# Tuning a nanobody against a DUF4351 domain

The target is a DUF4351 domain-containing protein from Cyanophyceae, possibly a single domain of it: MRLDMAVLRESPWYQEIEQRGIQQGVQQGARQQLIRVLRRRFGEISQEVEARLEGESVEQLENLMDSAIAVSSLNEFVVILFR

The starting binder is a nanobody (VHH): QVQLVESGGGLVQAGGSLRLSCAVSGRTPIILAMGWFRQAPGKEREFVAGIEWFSGKTYVADSAKGRFTISRDNAKNSVYLQMDSLKPEDTALYYCAAQVNVNTDPLETESDYDYWGQGTQVTVSS

In silico complex, binder last:
């Protein structure tokens, strides 16, 4: 027997939780791809950099990805990130 | 203004250990690297150890390799130099320095450091 998901999906509370979950998943995916690019280009990066990326929106992470590809060093990326 | 304050220097017998600390205070720009330099009387200041802040990579001069370890503490905005197996030739004034501008030169390059502390004396007796 399955739950009555149709009733749950229509509640404003459920829709808010689902939308938040989707947004968090996209943000975490973008963050992980950026971290992967930084590690591949520059090697190990500090937990401080990884944690700072947690607070960035998807749009900000996409812009930071452009920067991560364009910069010549981790320090150039960090100056952009912490501005 | 960035202010760098060294501490932990003193008199120690050969074979002993000291831990130097460098506290960063004031209205700070983003620190990209920290280094320790030393100057013995009548000699030029020389690189001892450095750390890239956001990669965690460390560099230690050949004269100190295996004996000195540099580390950092983000929570206290501090960098440390653990000095083990000290020798009389390690006697010097030890300076902490910080890079806040992006540079392409190695961390050993003194002119790339933008801020300097006043120094802390380390004296190693035989």
């Amino acid at each position: 027997m399955r739950l009555d998901m149709a009733v749950l999906r229509e509640s404003p509370w459920y829709q808010e939780i689902e939308q938040r979950g989707i947004q968090q998943g996209v943000q975490q995916g973008a963050r992980q791809q950026l971290i992967r690019v930084l590690r591949r280009r520059f090697g190990e990066i500090s937990q401080e950099v990884e944690a700072r990326l947690e607070g960035e929106s998807v749009e900000q992470l996409e812009n930071l990805m452009d920067s991560a590809i364009a910069v010549s060093s981790l320090n150039e990326f960090v100056v952009i990130l912490f501005r | 203004q960035v202010q760098l304050v060294e501490s932990g220097g003193g008199l120690v017998q050969a074979g002993g250990s000291l831990r130097l600390s460098c506290a960063v205070s004031g209205r700070t720009p983003i620190i990209l690297a920290m280094g320790w330099f030393r100057q013995a009387p009548g000699k030029e200041r020389e690189f001892v150890a450095g750390i890239e802040w956001f990669s965690g990579k460390t560099y230690v001069a050949d004269s100190a390799k295996g004996r000195f370890t540099i580390s950092r503490d983000n929570a206290k905005n501090s960098v440390y130099l653990q000095m083990d197996s000290l020798k009389p030739e390690d006697t010097a004034l030890y300076y902490c320095a910080a890079q806040v501008n992006v540079n392409t030169d190695p961390l050993e390059t003194e002119s790339d450091y933008d801020y300097w502390g006043q120094g802390t004396q380390v004296t190693v007796s035989s």

The site comprises target residues F42, E48, V49, L74, N75, E76, V78, V79 and F82 in helices, and G43 through S46 and S73 in loops. Numbering runs sequentially along each chain, not by an antibody scheme. All structures and binding outcomes here are computed, and none has been measured.

At the start, binder I30 and L32 (CDR1), F54 (CDR2) and V102 (CDR3) lie against the target. From the framework, binder R72 forms a salt bridge with target E48, which binder N74 also touches. Each candidate mutates the binder's parent sequence, the best design so far, and is compared with it.

## 1. F54Y

F54 lies against target E48, V49, V78 and F82, and hydrogen-bonds through the backbone with target S46. With tyrosine, predicted affinity is essentially unchanged, so the parent stays. The complex cannot be modelled reliably, leaving the added hydroxyl's role unknown.

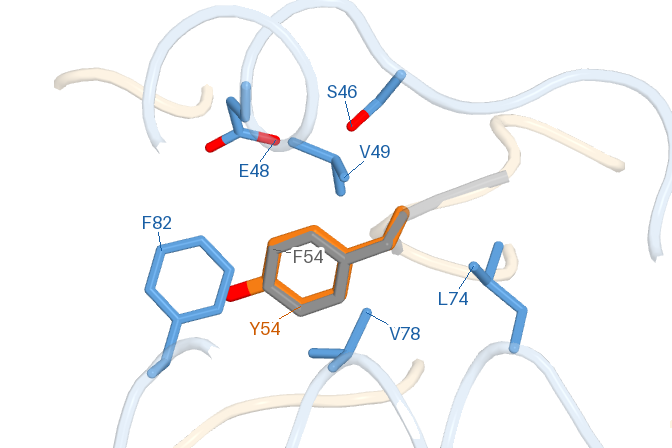
F54Y near target S46, E48, V49, V78 and F82, with the old side chain gray, the new one orange and target residues blue. Dashes in these pictures mark polar contacts in a single prediction; the description keeps to bonds found in a majority of the models.

## 2. V102M

V102 rests against target N75 and E76. Predicted binding is weaker with methionine, and valine stays. No dependable structure emerges, but a long, flexible side chain may fit this helical surface less well than a compact one.

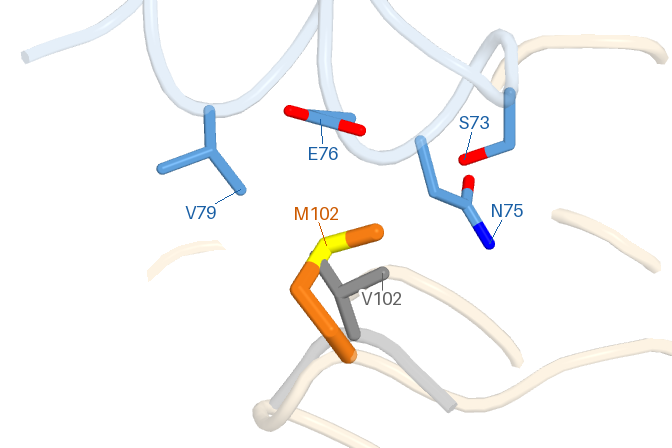
V102M beside target S73, N75, E76 and V79.

## 3. I30L/W53Y

I30 contacts target F82, while W53 in CDR2 only grazes target S46 and E48. Predicted affinity rises, and both mutations enter the parent. L30 now reaches target V78 and V79 as well as F82, while Y53 merely brushes S46. Leucine branches farther from the backbone and plausibly covers this hydrophobic patch better, although the two mutations are not separated.

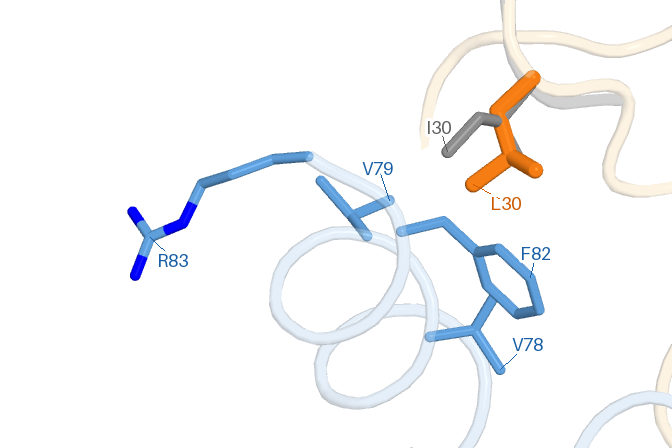
I30L beside target V78, V79, F82 and R83.

## 4. Y53F/S55R

Y53 lightly touches target S46, as its CDR2 neighbour S55 does target E44 and L74. The pair leaves predicted binding about where it was and is not adopted. F53 remains peripheral. R55 settles against target L74, perhaps through its aliphatic stem, but forms no salt bridge with E44.

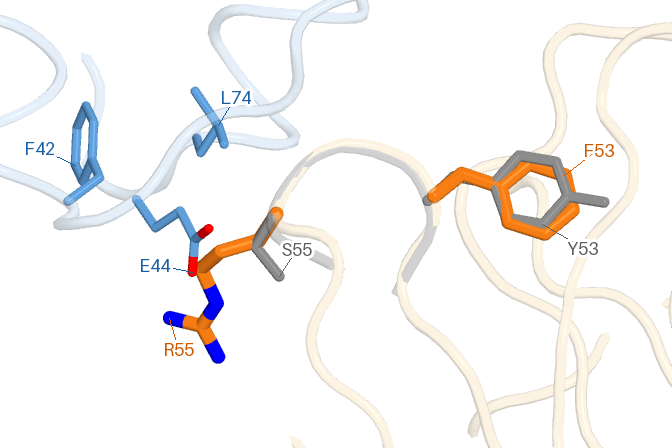
Y53F/S55R, shown with target F42, E44 and L74.

## 5. S55L

Leucine replaces the serine that skims target E44 and L74. Predicted affinity falls sharply, and the parent is retained. The binder has no reliable placement, so contacts cannot explain the loss. Size alone seems an unlikely cause, since the previous candidate tolerated arginine.

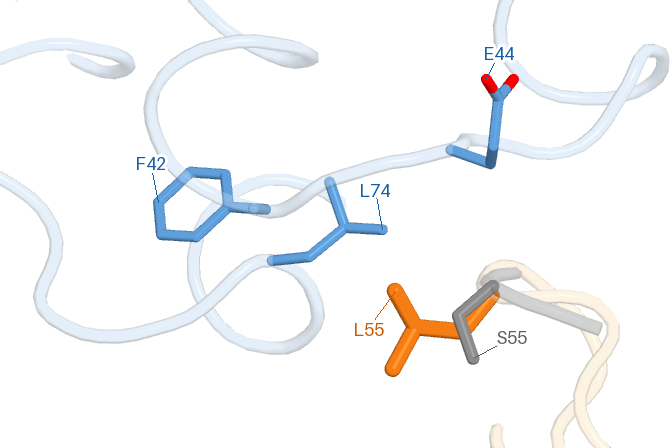
S55L near target F42, E44 and L74.

## 6. V102K

This mutation puts a positive charge where valine meets target N75 and E76. It is expected to reduce affinity greatly and is dropped. No trustworthy pose results. Together with methionine, lysine suggests that a long side chain suits this position poorly, even with an acidic target residue nearby.

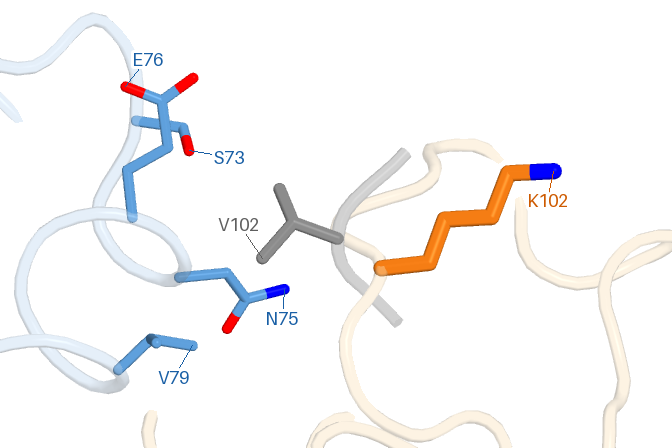
V102K laid onto the earlier design's pose, beside target N75, E76 and V79.

## 7. L30I/V100L

L30 covers target V78, V79 and F82, whereas V100 in CDR3 has no consistent target contact. Predicted binding is much weaker, so neither mutation is kept. The pose is uncertain. Isoleucine may give up leucine's wider reach, but V100L could also disturb CDR3.

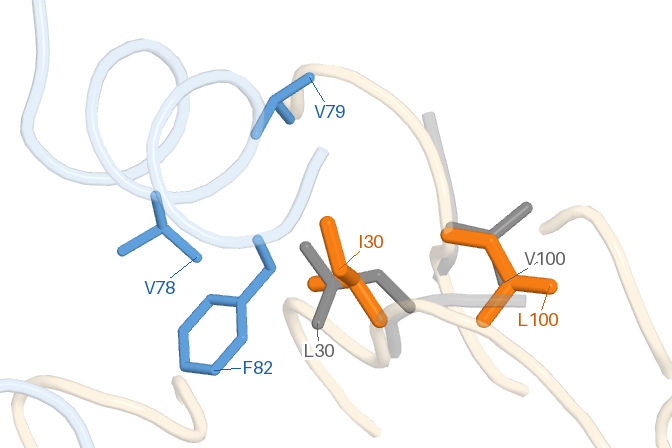
L30I/V100L, shown with target V78, V79 and F82.

## 8. Y53G

Glycine removes a side chain that only brushes target S46. Predicted affinity drops steeply, and tyrosine stays. The complex is not confidently modelled. So light a contact hardly explains the loss; more likely, the ring supports the shape of CDR2 and glycine loosens it.

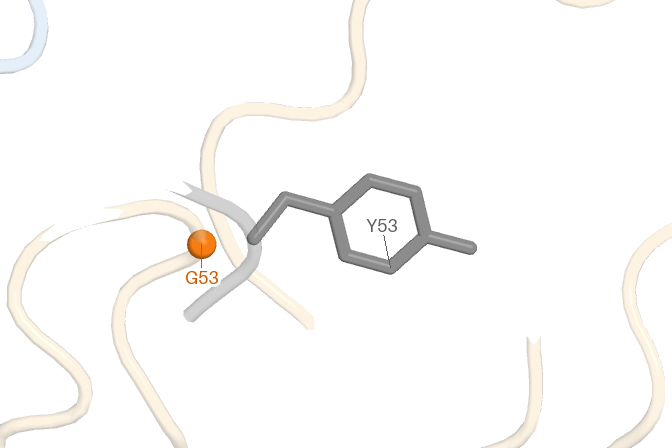
Y53G, with no target residue close enough to be drawn.

## 9. G56Y

G56 in CDR2 makes no lasting contact with the target. Tyrosine here is expected to enhance affinity, and it joins the parent. Y56 lies along target E44 and S46 and hydrogen-bonds to the backbone of target Q47. This single mutation probably helps by extending the interface along the target loop, and perhaps by stiffening CDR2.

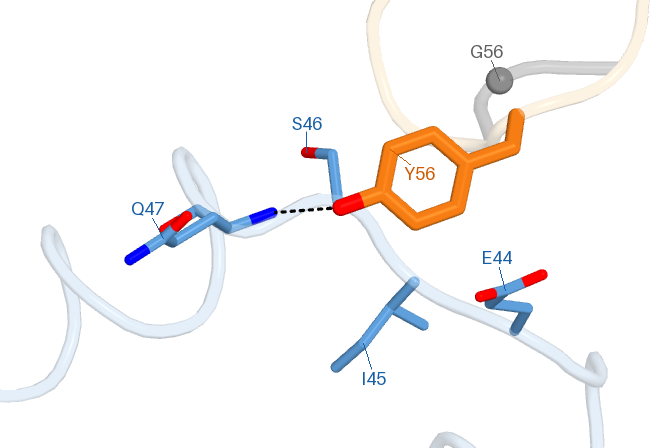
G56Y beside target E44, I45, S46 and Q47.

## 10. F54P/Y56H

F54 contacts target E48, V49, V78 and F82 and shares a backbone hydrogen bond with S46. Y56 meets target E44, S46 and Q47. Predicted binding is far weaker, and the parent stands. No reliable structure is obtained. Proline lacks both an aromatic ring and a backbone NH, making it a plausible cause, though histidine may contribute.

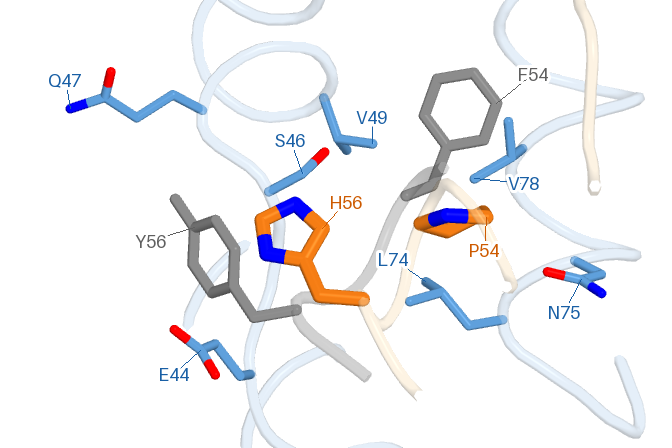
F54P/Y56H, shown with target E44, S46, Q47, V49 and V78.

## 11. F54E/S55G

F54 occupies the largely hydrophobic patch around target V49, V78 and F82, while S55 grazes target E44 and L74. A large fall in predicted affinity rules out the pair. The pose is unresolved, but glutamate would place a negative charge among nonpolar groups and near target E48. Glycine could also loosen the loop.

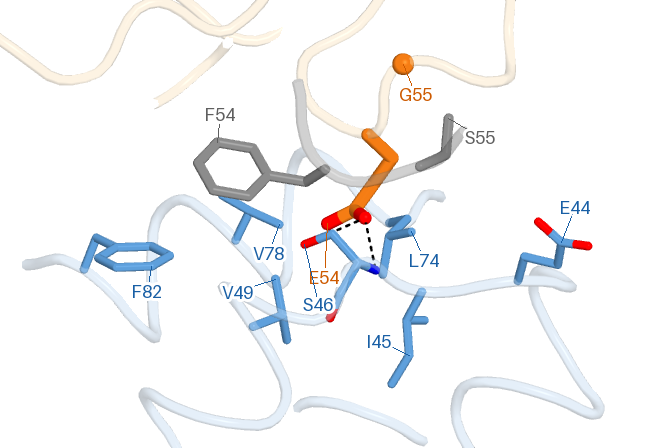
F54E/S55G, shown with target E44, S46, V49, L74, V78 and F82.

## 12. L30R/F54I

L30 and F54 both contact target V78 and F82, with L30 also reaching V79 and F54 reaching E48 and V49. These mutations are expected to reduce affinity severely and are discarded. The binder cannot be placed with confidence. Either a charge on the hydrophobic patch or the loss of the ring could be responsible.

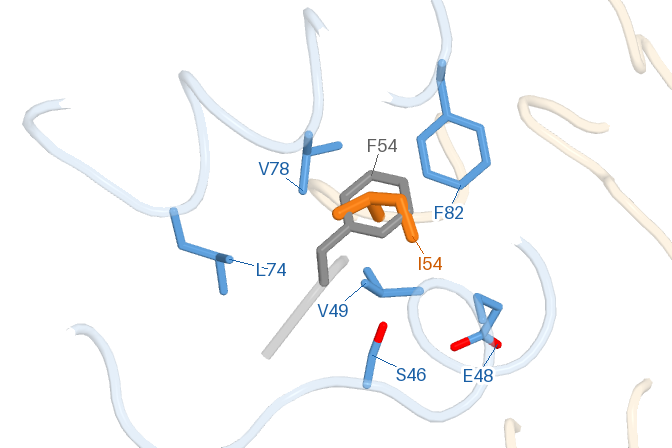
F54I, from L30R/F54I, near target E48, V49, V78 and F82.

## 13. L30S/Y56N

L30 sits on target V78, V79 and F82, and Y56 on the loop from target E44 to Q47. Predicted binding becomes much weaker, so the parent is unchanged. There is no dependable model to inspect. Both replacements are smaller and more polar, and presumably bury less surface.

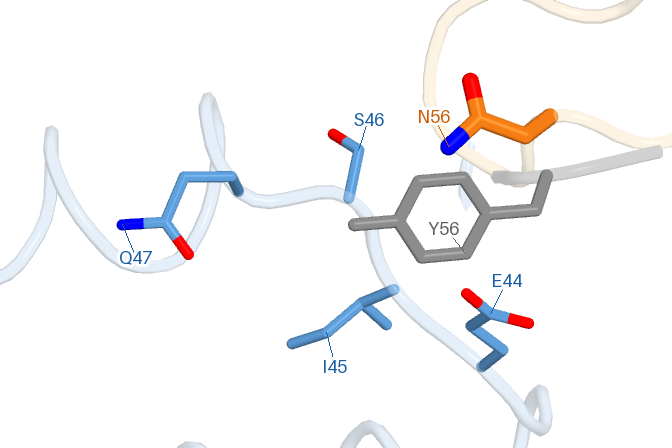
Y56N, from L30S/Y56N, near target E44, I45, S46 and Q47.

## 14. Y53K/Y56V

Y53 skims target S46 and E48, while Y56 contacts target E44 and S46 and bonds to the Q47 backbone. Predicted affinity falls, and both tyrosines stay. K53 keeps the faint contacts, without a salt bridge to E48, and V56 touches only E44. The loss could reflect those missing contacts or poorer loop support from lysine.

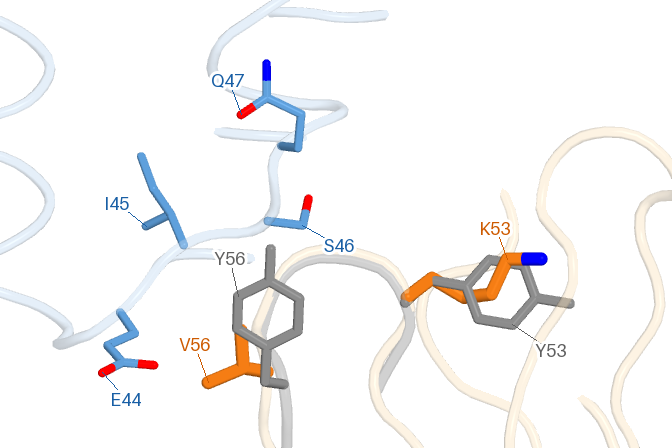
Y53K/Y56V, shown with target E44, I45, S46 and Q47.

## 15. Y53F/V100I

Y53 is only in glancing contact with target S46 and E48, and V100 has no regular target partner. Predicted binding is stronger, and this candidate becomes the parent. Contacts at both positions are unchanged and do not explain the gain. Better packing within the nanobody is one possibility.

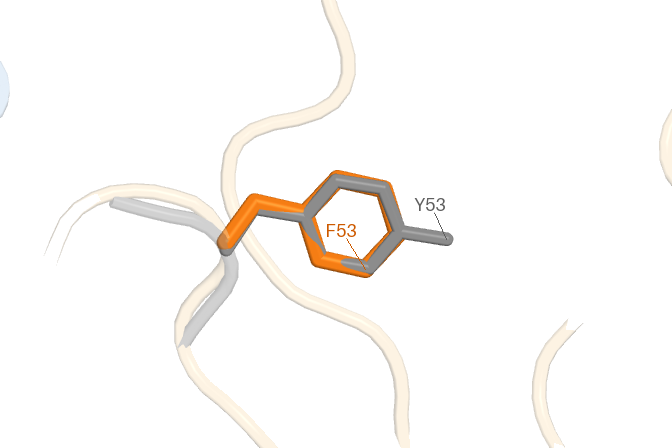
Y53F, from Y53F/V100I, with no target residue close enough to be drawn.

## 16. S55L/N103R

S55 brushes target E44, S46 and L74, while N103 in CDR3 makes no persistent target contact. Predicted affinity rises, and both mutations are carried forward. L55 nestles against target F42, I45 and L74, a good hydrophobic match. Binder Y56 gains contact with target I45 and a backbone-to-backbone hydrogen bond with E44. R103 still does not engage the target.

S55L alone sharply lowered predicted affinity in candidate 5. The difference may come from R103 or from the intervening changes at binder positions 53, 56 and 100.

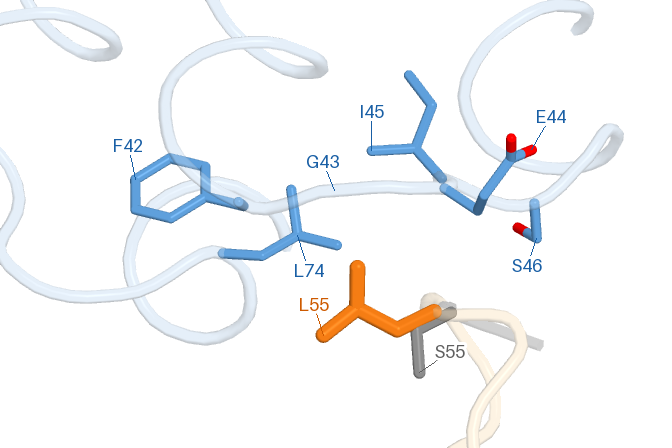
S55L, from S55L/N103R, near target F42, E44, I45 and L74.

## 17. Y56V

Y56 contacts target E44, I45 and S46, with hydrogen bonds to the backbones of E44 and Q47. Valine gives stronger predicted binding and is adopted. V56 keeps only the contact and backbone bond with target E44, and binder L55 loses target I45.

The shrinking contacts do not explain the gain. Valine favors an extended backbone and may steady the pairing with E44. That pairing was absent in candidate 14, which also carried Y53K.

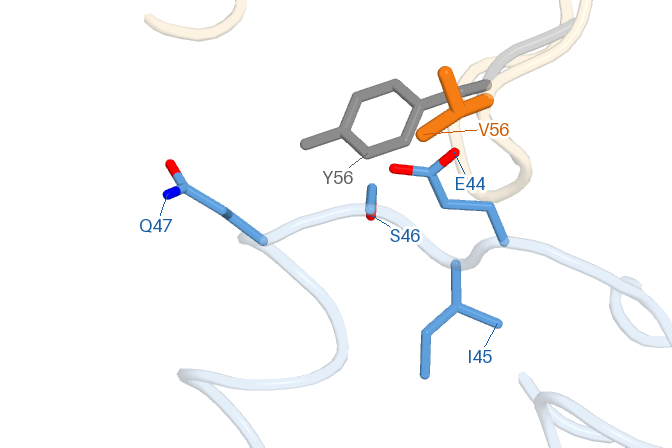
Y56V beside target E44, I45, S46 and Q47.

## 18. L55S/V56N

L55 lies against target F42, G43 and L74, and V56 pairs with the target E44 backbone. The change is expected to reduce affinity and is not kept. S55 only grazes target E44 and L74. N56 hydrogen-bonds to E44, but the backbone pairing is gone. Losing both that pairing and the hydrophobic contact is a likely cause.

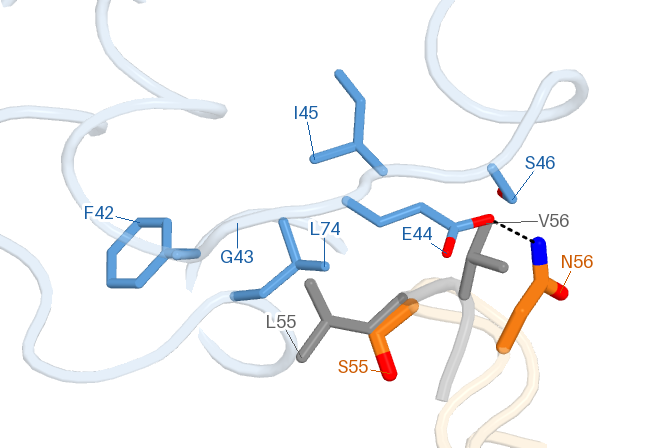
L55S/V56N, shown with target F42, G43, E44 and L74.

## 19. V56N

V56 rests against target E44 and pairs with its backbone. With asparagine alone, predicted binding is weaker, so valine remains. N56 preserves both interactions and adds a hydrogen bond to the target I45 backbone, so lost contacts are not the explanation. The new bond may not repay the cost of stripping water from the amide.

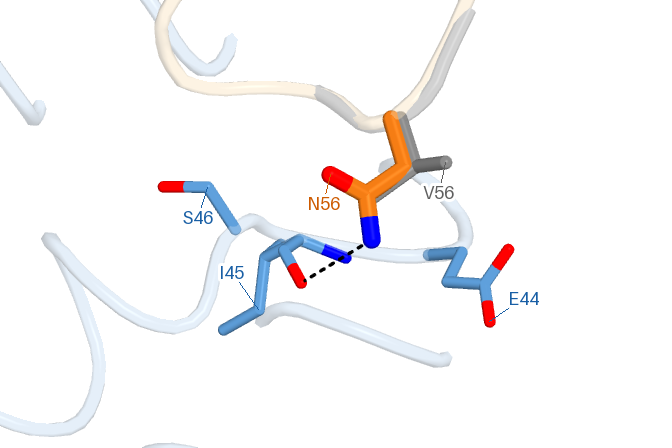
V56N beside target E44, I45 and S46.

## The resulting design

Candidate 17 is the best overall, carrying I30L/W53F/S55L/G56V/V100I/N103R. Its interface is confidently modelled, and its predicted binding is far stronger than the starting nanobody's.

Its sequence is: QVQLVESGGGLVQAGGSLRLSCAVSGRTPLILAMGWFRQAPGKEREFVAGIEFFLVKTYVADSAKGRFTISRDNAKNSVYLQMDSLKPEDTALYYCAAQINVRTDPLETESDYDYWGQGTQVTVSS

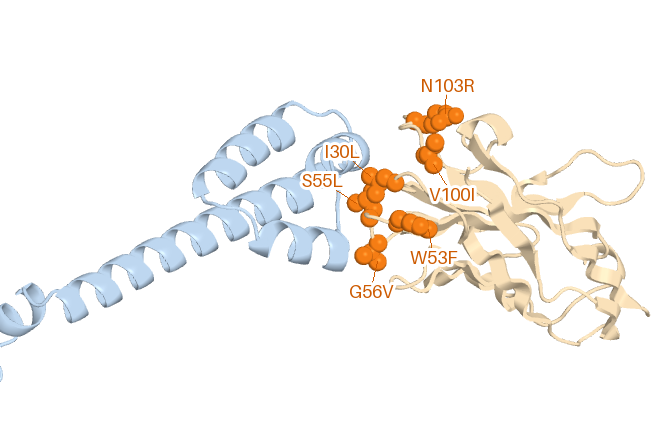
The final complex, with the target pale blue, the binder pale orange and side chains that differ from the start as orange spheres.

## What this target wants

The predictions favor hydrophobic cover on the target helices: leucine at binder position 30 for target V78, V79 and F82, and an aromatic ring at 54 for V49, V78 and F82. Binder L32 and a compact V102 meet target N75, with V102 also touching E76, while binder R72 keeps its salt bridge to target E48.

Along the target loop, they favor backbone pairing of binder F54 with target S46 and binder V56 with target E44. Leucine at binder position 55 fits against target F42, G43 and L74, but is favored only alongside the other mutations. Binder position 53 appears to prefer an aromatic ring despite little target contact. Binder I100 and R103 are retained, but their individual effects are unknown.

The predictions argue against long side chains at binder position 102, glycine at 53 and asparagine at 56. They also disfavor polar or charged residues at 30 and nonaromatic ones at 54, although those were tried only in paired mutations.